Student: The target is the DUF3344 domain-containing protein, and the binder is an 83-residue minibinder.
Target sequence: MATDLYTHAFADNLRLAKSKRLAAPANGTYILLRLPRYAFVKQVWLWVVTAYSAAGASVTVGFIGNGEAADTDAFLTNTESDPDAAGMKTSLGGSAACAAGKYFADGSGAITLTTNKSTGDAGVVYVFADYVVIY
Starting design: QDEESTDEEGGRRVIRRYFDIPAAPSREAARRRIVREIIEFIMNRFPGGPDEGYEVDYRIIREYPLNENGERPYRVRHIVRPQ

Structure prediction before any mutation:
């Protein structure tokens, strides 16, 4: 009797987490999405809805926790994020350290956004994490 | 053919939606397109979408045969739940 491989290919338990709205926050690093144990994050997305207005503004997406040193641009560097233009960017297929994904084994992992609005006070962004729980 | 139904769980709106994505040259490209489509749904069509955090379950429920260009279309289901 043949194994039904087709059914197994469709049984992925896939998740997309959306952050709350983040508008013109003070400079710093923000924990936006906390991940469950055993989360493999395949990609993160940044949606810049309102561009940052000041020259020299920066936005990066990274992580904390998971028994590792924080890495504030592990998913999206400032160049990839392009915060002075509205638009959506994904980490998948990019050049950042976690462009191929990252496994968060111990429930302490979180996706962070680090931002510097420079001299401006505009900018509205959202972060999304596309992940699967792998036991 | 997109299909959409609305239900409630504990007095909170839950939307189930099925959609096809265009044929993609790789599974990675397909995953990007699927996620973008879901993001646009949340941000533009789901009530209260822009302000709150959400969690979405999604699944590829069908892989269609390769087309003449060697690219594969997919059918996806997603379920959006408000916090």
């Amino acid at each position: 009797m043949a194994t039904d491989l087709y059914t197994h290919a469709f049984a992925d338990n896939l998740r997309l987490a959306k952050s709350k709205r983040l508008a013109a926050p003070a400079n710093g690093t923000y924990i936006l999405l906390r991940l469950p144990r055993y989360a493999f994050v395949k990609q993160v997305w940044l949606w810049v809805v309102t561009a940052y207005s000041a020259a020299g503004a920066s936005v990066t997406v990274g992580f904390i926790g998971n028994g590792e040193a924080a890495d504030t641009d592990a998913f999206l560097t400032n160049t990839e994020s392009d915060p002075d233009a509205a638009g959506m960017k994904t980490s998948l297929g990019g050049s950042a350290a976690c462009a191929a994904g990252k496994y968060f084994a111990d429930g302490s992992g979180a996706i962070t956004l680090t931002t510097n609005k420079s001299t401006g006070d505009a900018g509205v962004v959202y972060v999304f994490a596309d992940y699967v729980v792998i036991y | 053919q997109d299909e959409e139904s609305t239900d409630e769980e504990g007095g909170r709106r839950v939307i189930r939606r099925y959609f096809d994505i265009p044929a993609a040259p790789s599974r990675e490209a397909a995953r990007r397109r699927i996620v973008r489509e879901i993001i646009e749904f949340i941000m533009n069509r789901f009530p209260g979408g822009p302000d709150e955090g959400y969690e979405v379950d999604y699944r590829i429920i069908r892989e269609y045969p390769l087309n003449e260009n060697g690219e594969r279309p997919y059918r996806v289901r997603h379920i959006v739940r408000p916090q």
How does the starting design sit?

Tutor: Every structure and binding outcome we discuss is computed, not measured. In the model, two parts of the binder do most of the work. Helix 1 sets Val35, Ile39 and Met43 against a largely nonpolar patch of the target that includes Trp45, Trp47, Met88 and Phe128, while its Arg31 forms a salt bridge with the target's Asp130. Strand 3 pairs backbone to backbone with the target's strand: binder Tyr54, Val56 and Tyr58 opposite target Lys18, Leu16 and Leu14. The loop between them, around Gly49 to Glu52, reaches target Lys18.

Student: Trial 1 is G49N. Gly49 sits in that loop, and its backbone hydrogen-bonds to the target's Lys18. What happens?

Tutor: The mutation is expected to help, so Asn49 is carried forward. Asn49 itself holds no steady target contact. Nearby, though, binder Arg32 now meets Trp45, Asp51 meets Arg21 and Arg59 meets Ala11. Those gains may matter, but the contacts at 49 don't explain the result.

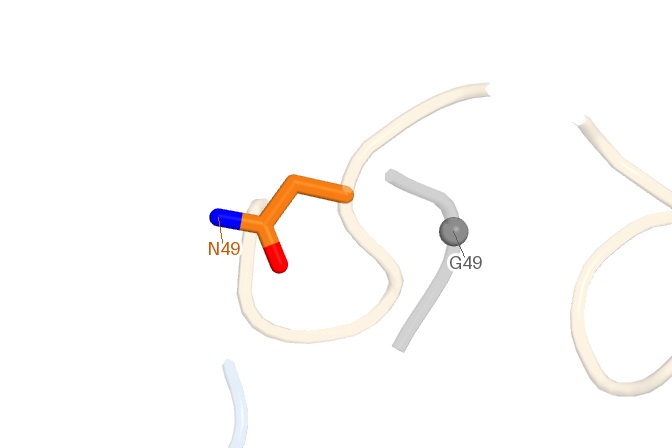
G49N, with the old side chain in gray and the new one in orange; target residues would be blue, but none is close enough to be drawn. Throughout, dashed lines are the polar contacts of just the one model drawn; some don't hold up in repeat predictions, and the text doesn't count them.

Student: Trial 2 pairs G53E, in the loop, with I61V, in strand 3. Gly53 only brushes the target's Lys18, Ser19 and Lys20, and Ile61 has no steady contact.

Tutor: Binding is predicted to stay about the same, so neither mutation is kept. Glu53 does rest against Ser19 and Lys20, and Val61 still touches nothing. Meanwhile, binder Pro50 trades its backbone hydrogen bonds to Lys18 and Tyr126 for one with Arg21, so gains and losses may offset.

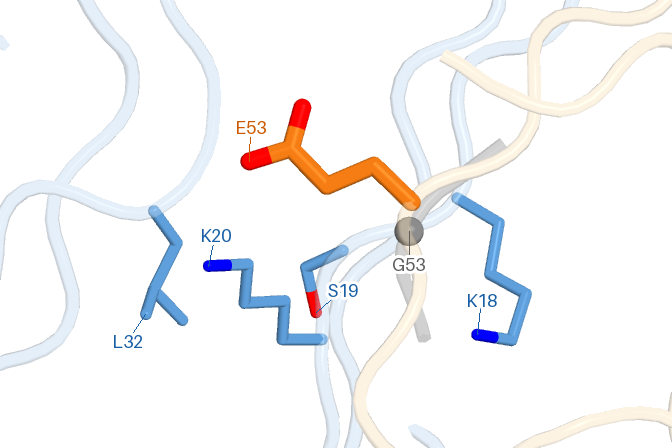
G53E beside the target's Lys18, Ser19, Lys20 and Leu32.

Student: Trial 3 combines R31K and E55P. Arg31, on helix 1, touches target Leu14 and Lys42 and has the salt bridge with Asp130. Glu55, on strand 3, lies against Ala17 and Tyr131 and hydrogen-bonds to Tyr131.

Tutor: Together they are predicted to diminish binding strongly, and the best design so far stands. Lys31 has no steady contact, and Pro55 keeps only marginal ones with Leu16 and Ala17. Losing glutamate's polar link to Tyr131 may contribute, but this trial can't separate the two mutations.

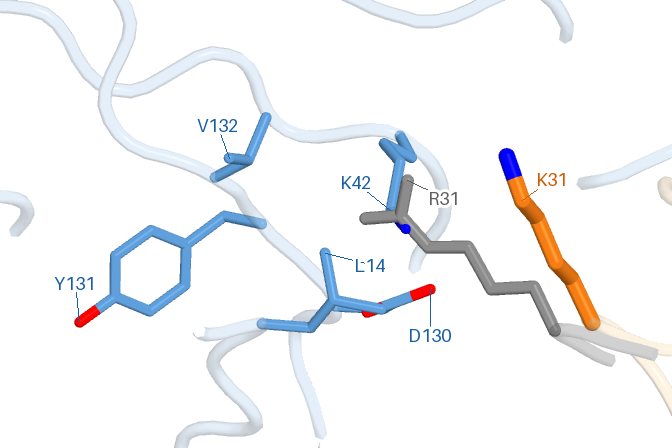
R31K near the target's Leu14, Lys42, Asp130, Tyr131 and Val132.

Student: Trial 4 is D20T, on strand 2, where Asp20 has no steady target contact.

Tutor: The predicted effect is neutral, and Asp20 stays. Thr20 doesn't touch the target either, which fits a position away from the interface.

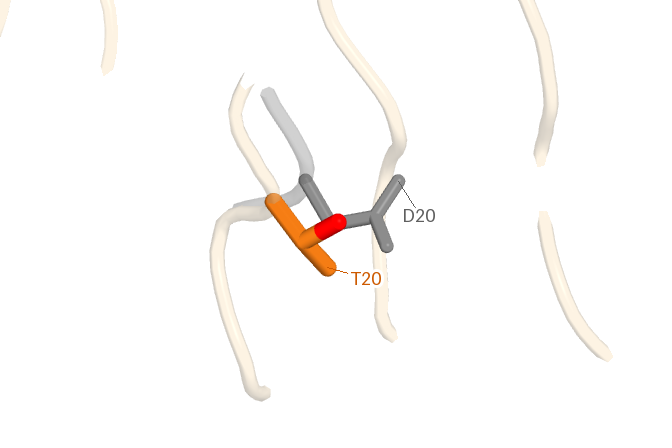
D20T, with no target residue close enough to be drawn.

Student: Trial 5 brings G53E back, this time with P47A. Pro47 is a loop residue without steady contacts, and Gly53 still only grazes Lys18, Ser19 and Lys20.

Tutor: This pair is expected to help, and both mutations are carried forward. Ala47 remains free of the target, while Glu53 again rests on Ser19 and Lys20. Its negative charge plausibly suits a lysine neighbor. Still, G53E brought no gain alongside I61V, and P47A is never tried alone, so the credit stays shared.

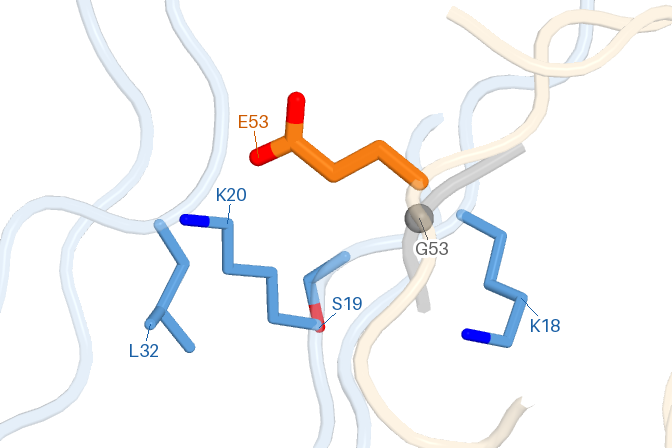
G53E beside the target's Lys18, Ser19, Lys20 and Leu32.

Student: Trial 6 is E52Y. Glu52 is in the loop, and its backbone hydrogen-bonds to target Lys18.

Tutor: The predicted effect is negative, so Glu52 stays. Tyr52 has only a slight contact with Lys18. Elsewhere, Arg31 loses Leu14, Arg32 loses Trp45 and Glu55 loses Tyr131, while Arg27 gains Phe10. Tyrosine's bulk may disturb the loop.

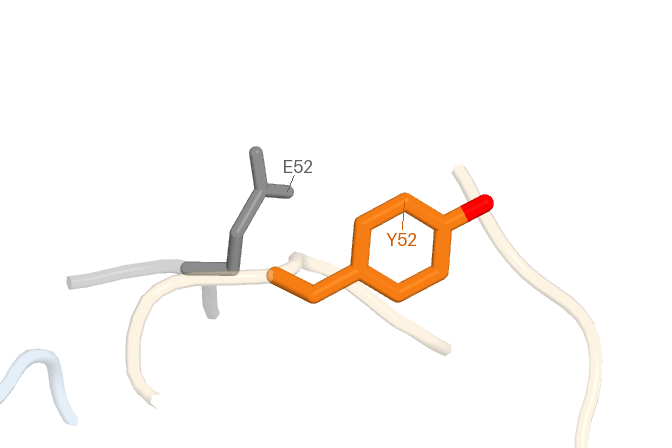
E52Y, with no target residue close enough to be drawn.

Student: Trial 7 is E28D, on helix 1. Glu28 lies against the target's Leu92.

Tutor: Binding is predicted to hold about level, and Glu28 remains. Asp28 keeps Leu92 and adds a salt bridge with Lys42, but binder Arg32 lets go of Trp45. The new charge pair seems to buy little.

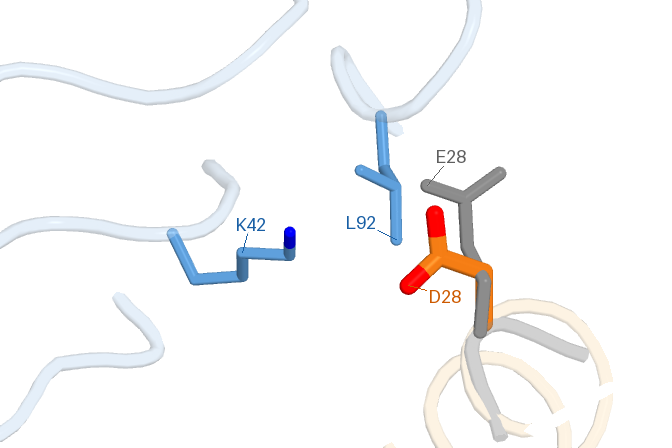
E28D near the target's Lys42 and Leu92.

Student: Trial 8 changes two strand 3 residues, V56S and Y58I. Val56 pairs with target Leu16 through its backbone and covers it with its side chain. Tyr58 pairs with Leu14, touches Leu14 and Arg15, and hydrogen-bonds to Asp130.

Tutor: No real change is predicted, and the best design so far stays as it is. Both backbone pairings survive. Ser56 loses its side-chain contact with Leu16, and Ile58 keeps Leu14 but gives up Arg15 and Asp130. The strand pairing may matter more here than those side-chain contacts.

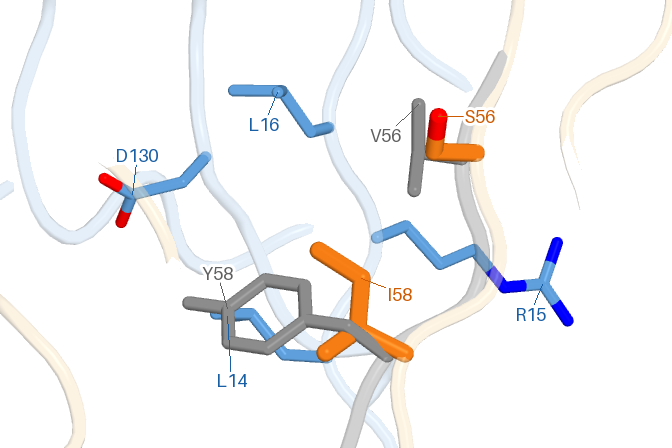
V56S and Y58I beside the target's Leu14, Arg15, Leu16 and Asp130.

Student: Trial 9 is I60S, also on strand 3. Ile60 has just a marginal contact with target Ala11.

Tutor: It is expected to hurt badly, so Ile60 stays. Ser60 touches nothing on the target, and the salt bridge between binder Asp51 and target Arg21 disappears. So small a direct contact can't explain so large a loss. Perhaps the nonpolar side chain supports the binder's own fold.

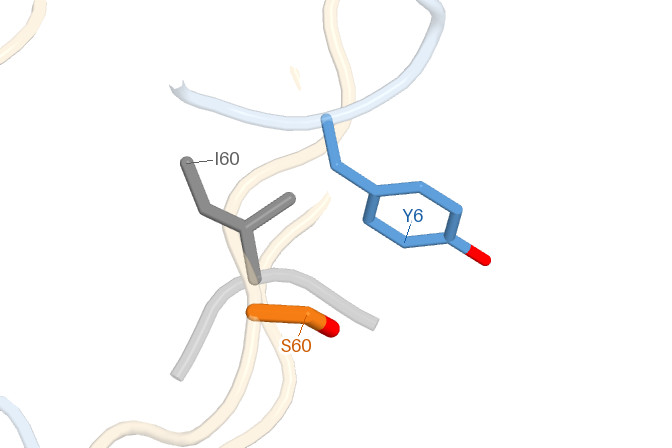
I60S near the target's Tyr6.

Student: Trial 10 returns to helix 1 with E28L. Glu28 still leans on target Leu92.

Tutor: The predicted effect is again neutral, and Glu28 is retained. Leu28 keeps the Leu92 contact. With Asp and Leu both tolerated, a charge at 28 seems optional.

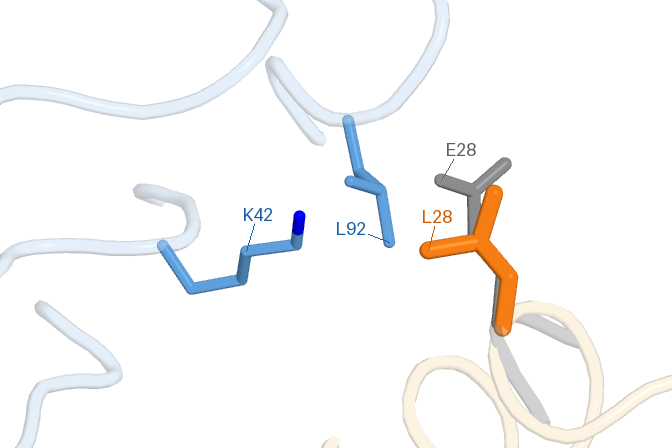
E28L near the target's Lys42 and Leu92.

Student: Trial 11 joins E52Q in the loop to Y54S on strand 3. Glu52 offers its backbone hydrogen bond to Lys18, and Tyr54 pairs with that same target residue and covers it.

Tutor: The pair is predicted to diminish binding, and neither mutation is kept. Gln52 is left with a faint contact to Lys18, and Ser54 with no steady one. The Asp51 salt bridge to Arg21 goes too. Serine is too small to replace tyrosine's cover, which may be part of the cost, though the shares can't be divided.

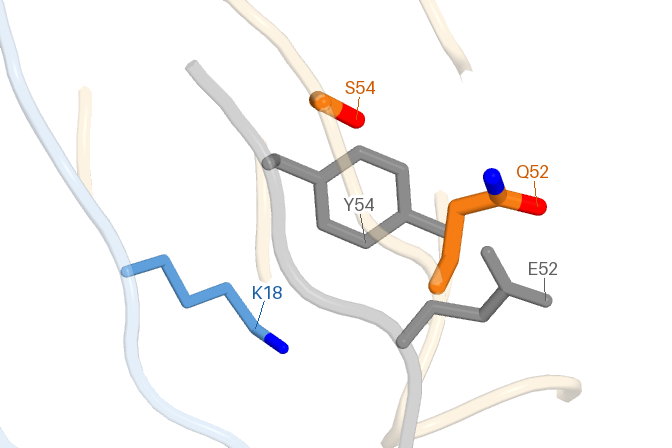
E52Q and Y54S beside the target's Lys18.

Student: Trial 12 is V35L, on helix 1. Val35 touches target Leu16, Trp45 and Asp130.

Tutor: This one is expected to hurt, so Val35 stays. Leu35 keeps only Asp130, and neighboring Arg31, Arg32 and Arg36 each lose a contact as well. Both side chains are nonpolar, so the extra size is the likelier problem.

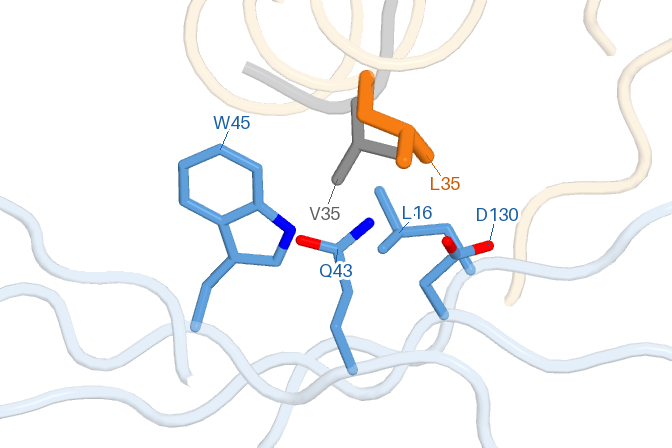
V35L near the target's Leu16, Gln43, Trp45 and Asp130.

Student: Trial 13 is Y58V with P65L. Tyr58 has the contacts we listed in trial 8, and Pro65, in a loop, has none that are steady.

Tutor: The predicted effect is strongly negative, and the best design so far is unchanged. Val58 keeps its pairing and contact with Leu14 but loses Arg15 and Asp130; Leu65 touches nothing. Ile58 lost the same contacts in trial 8 without harm, so they don't explain this drop. P65L is a suspect, but it is not tested alone.

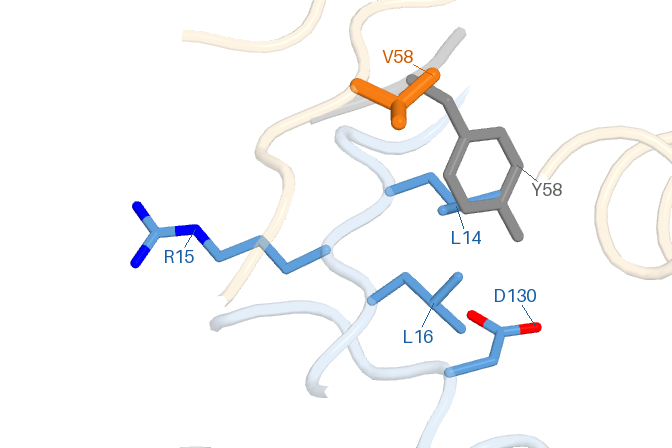
Y58V beside the target's Leu14, Arg15, Leu16 and Asp130.

Student: Trial 14 is M43L on helix 1 plus E53L in the loop. Met43 meets target Trp47, Tyr126 and Phe128; Glu53 rests on Ser19 and Lys20.

Tutor: Together they are expected to hurt, so Met43 and Glu53 remain. Both leucines keep the old contacts, but the Asp51 salt bridge to Arg21 is lost. Removing a negative charge beside Lys20 may also cost something, though the two mutations can't be told apart.

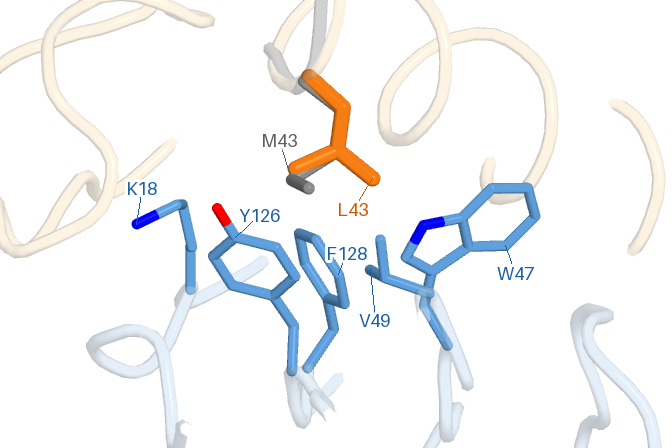
M43L near the target's Lys18, Trp47, Val49, Tyr126 and Phe128.

Student: Trial 15 puts V35W and E40K on helix 1. Val35 touches Leu16, Trp45 and Asp130, while Glu40 touches Trp47 and Met88.

Tutor: The pair is predicted to diminish binding sharply, and it is dropped. The model doesn't settle on a reliable placement, so new contacts can't be read. Tryptophan's bulk at 35 may be a problem, as leucine's seemed to be, but E40K could share the blame.

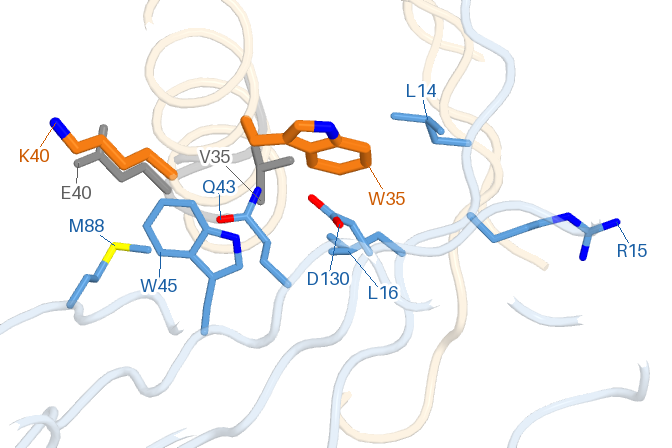
V35W and E40K near the target's Leu14, Arg15, Leu16, Gln43, Trp45, Met88 and Asp130.

Student: Trial 16 is V35K with D51T. Val35 is as before, and Asp51, in the loop, has its salt bridge with target Arg21.

Tutor: The mutations are expected to hurt badly, and neither is kept. Lys35 does reach Leu14, Trp45 and Asp130, but it also sits near the like-charged Lys42. Thr51 retains only a trace of contact with Lys18. The whole binder shifts, and Arg31 loses its target contacts. Poorly matched charges may contribute at both sites.

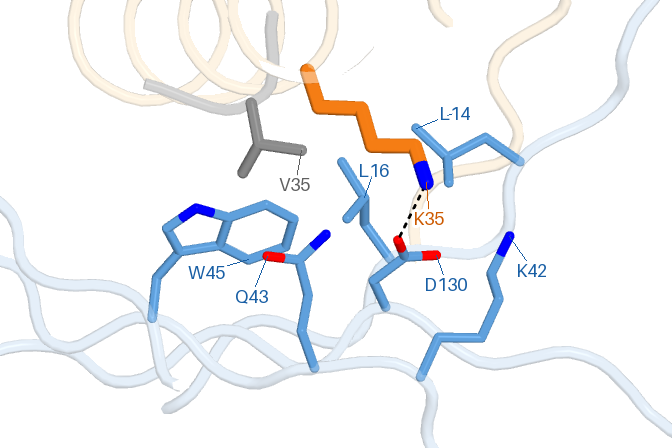
V35K near the target's Leu14, Leu16, Lys42, Gln43, Trp45 and Asp130.

Student: Trial 17 is R32L on helix 1 with R62E on strand 3. Arg32 covers target Trp45 and Thr90; Arg62 has no steady contact.

Tutor: Binding is predicted to be about unchanged, so both arginines stay. Leu32 moves to Leu92, and Glu62 touches nothing. A nonpolar side chain seems able to serve at 32.

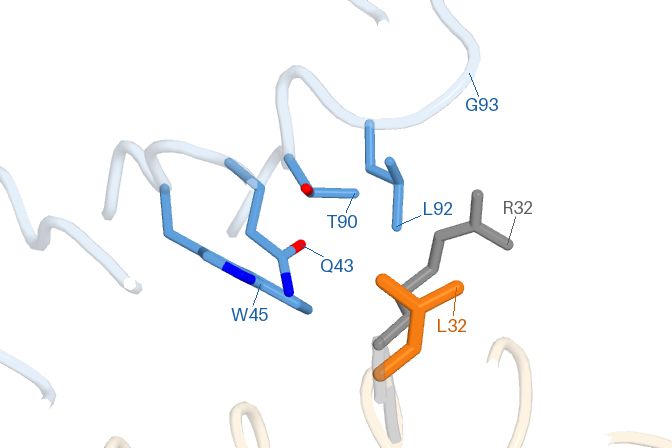
R32L near the target's Gln43, Trp45, Thr90, Leu92 and Gly93.

Student: Trial 18 is I61Y with R62Y, neighbors on strand 3. Neither old residue has a steady target contact.

Tutor: The predicted effect is strongly negative, and the pair is rejected. Both tyrosines touch target His8, yet Ile42 loses Lys18 and Glu53 loses Lys20. The added bulk may disturb contacts elsewhere.

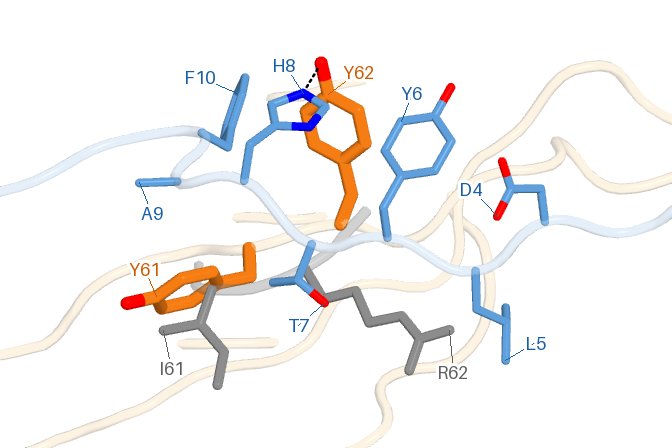
I61Y and R62Y near the target's Asp4, Leu5, Tyr6, Thr7, His8, Ala9 and Phe10.

Student: Trial 19 is R31N. Arg31 touches Leu14 and Lys42 and has the salt bridge with Asp130.

Tutor: The prediction shows no meaningful change, and Arg31 stays. Asn31 swaps those contacts for a hydrogen bond to target Gln43. The salt bridge therefore looks dispensable, which shifts suspicion for trial 3 toward E55P, without proving it.

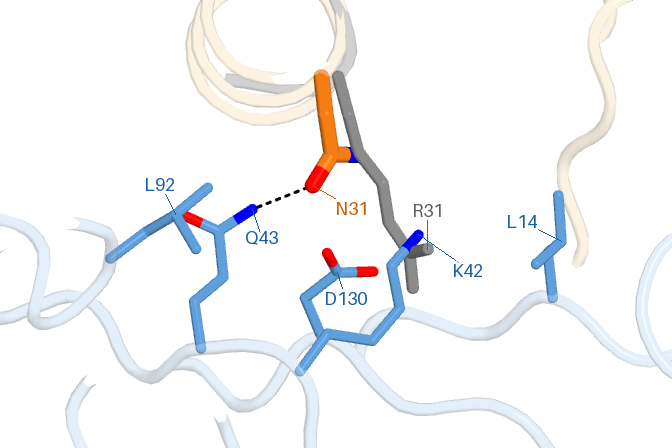
R31N near the target's Leu14, Lys42, Gln43, Leu92 and Asp130.

Student: So which design ends up best?

Tutor: The one from trial 5, carrying G49N, P47A and G53E. It is predicted to bind far better than the starting design, with a confidently modelled interface.
Final design: QDEESTDEEGGRRVIRRYFDIPAAPSREAARRRIVREIIEFIMNRFAGNPDEEYEVDYRIIREYPLNENGERPYRVRHIVRPQ

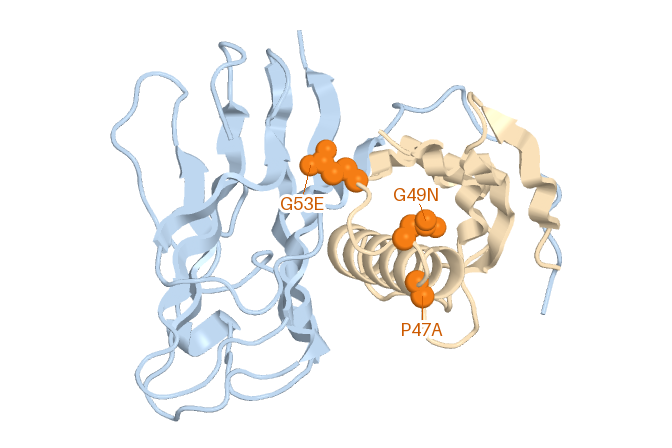
The whole final complex, with the target in pale blue, the binder in pale orange and the side chains that differ from the start as orange spheres.

Student: What does this target want from a binder?

Tutor: On helix 1, the predictions favor a compact nonpolar residue at 35: leucine is expected to hurt, and tryptophan and lysine fare badly in combined trials. Ile39 and Met43 supply nonpolar cover for Trp45, Trp47, Met88 and Phe128, although 39 is never tested and M43L appears only with E53L. Positions 28, 31 and 32 look more forgiving.

On strand 3, the predictions favor keeping the backbone pairing with Leu14, Leu16 and Lys18. The side chains at 56 and 58 have some freedom, while Tyr54 looks worth keeping for its cover of Lys18. Ile60 should stay nonpolar, despite touching the target so little.

In the loop, acidic residues suit the target's basic stretch of Lys18, Lys20 and Arg21. Asp51 pairs with Arg21, Glu53 lies by Lys20, and Glu52 contributes through its backbone. The evidence at 51 and 53 comes from combined mutations, so it is suggestive only.

What to avoid, on these predictions, is bulk or positive charge at 35, tyrosine at 52, a polar residue at 60 and paired tyrosines at 61 and 62. Proline at 55 and leucine at 65 also deserve caution, though neither is tested alone.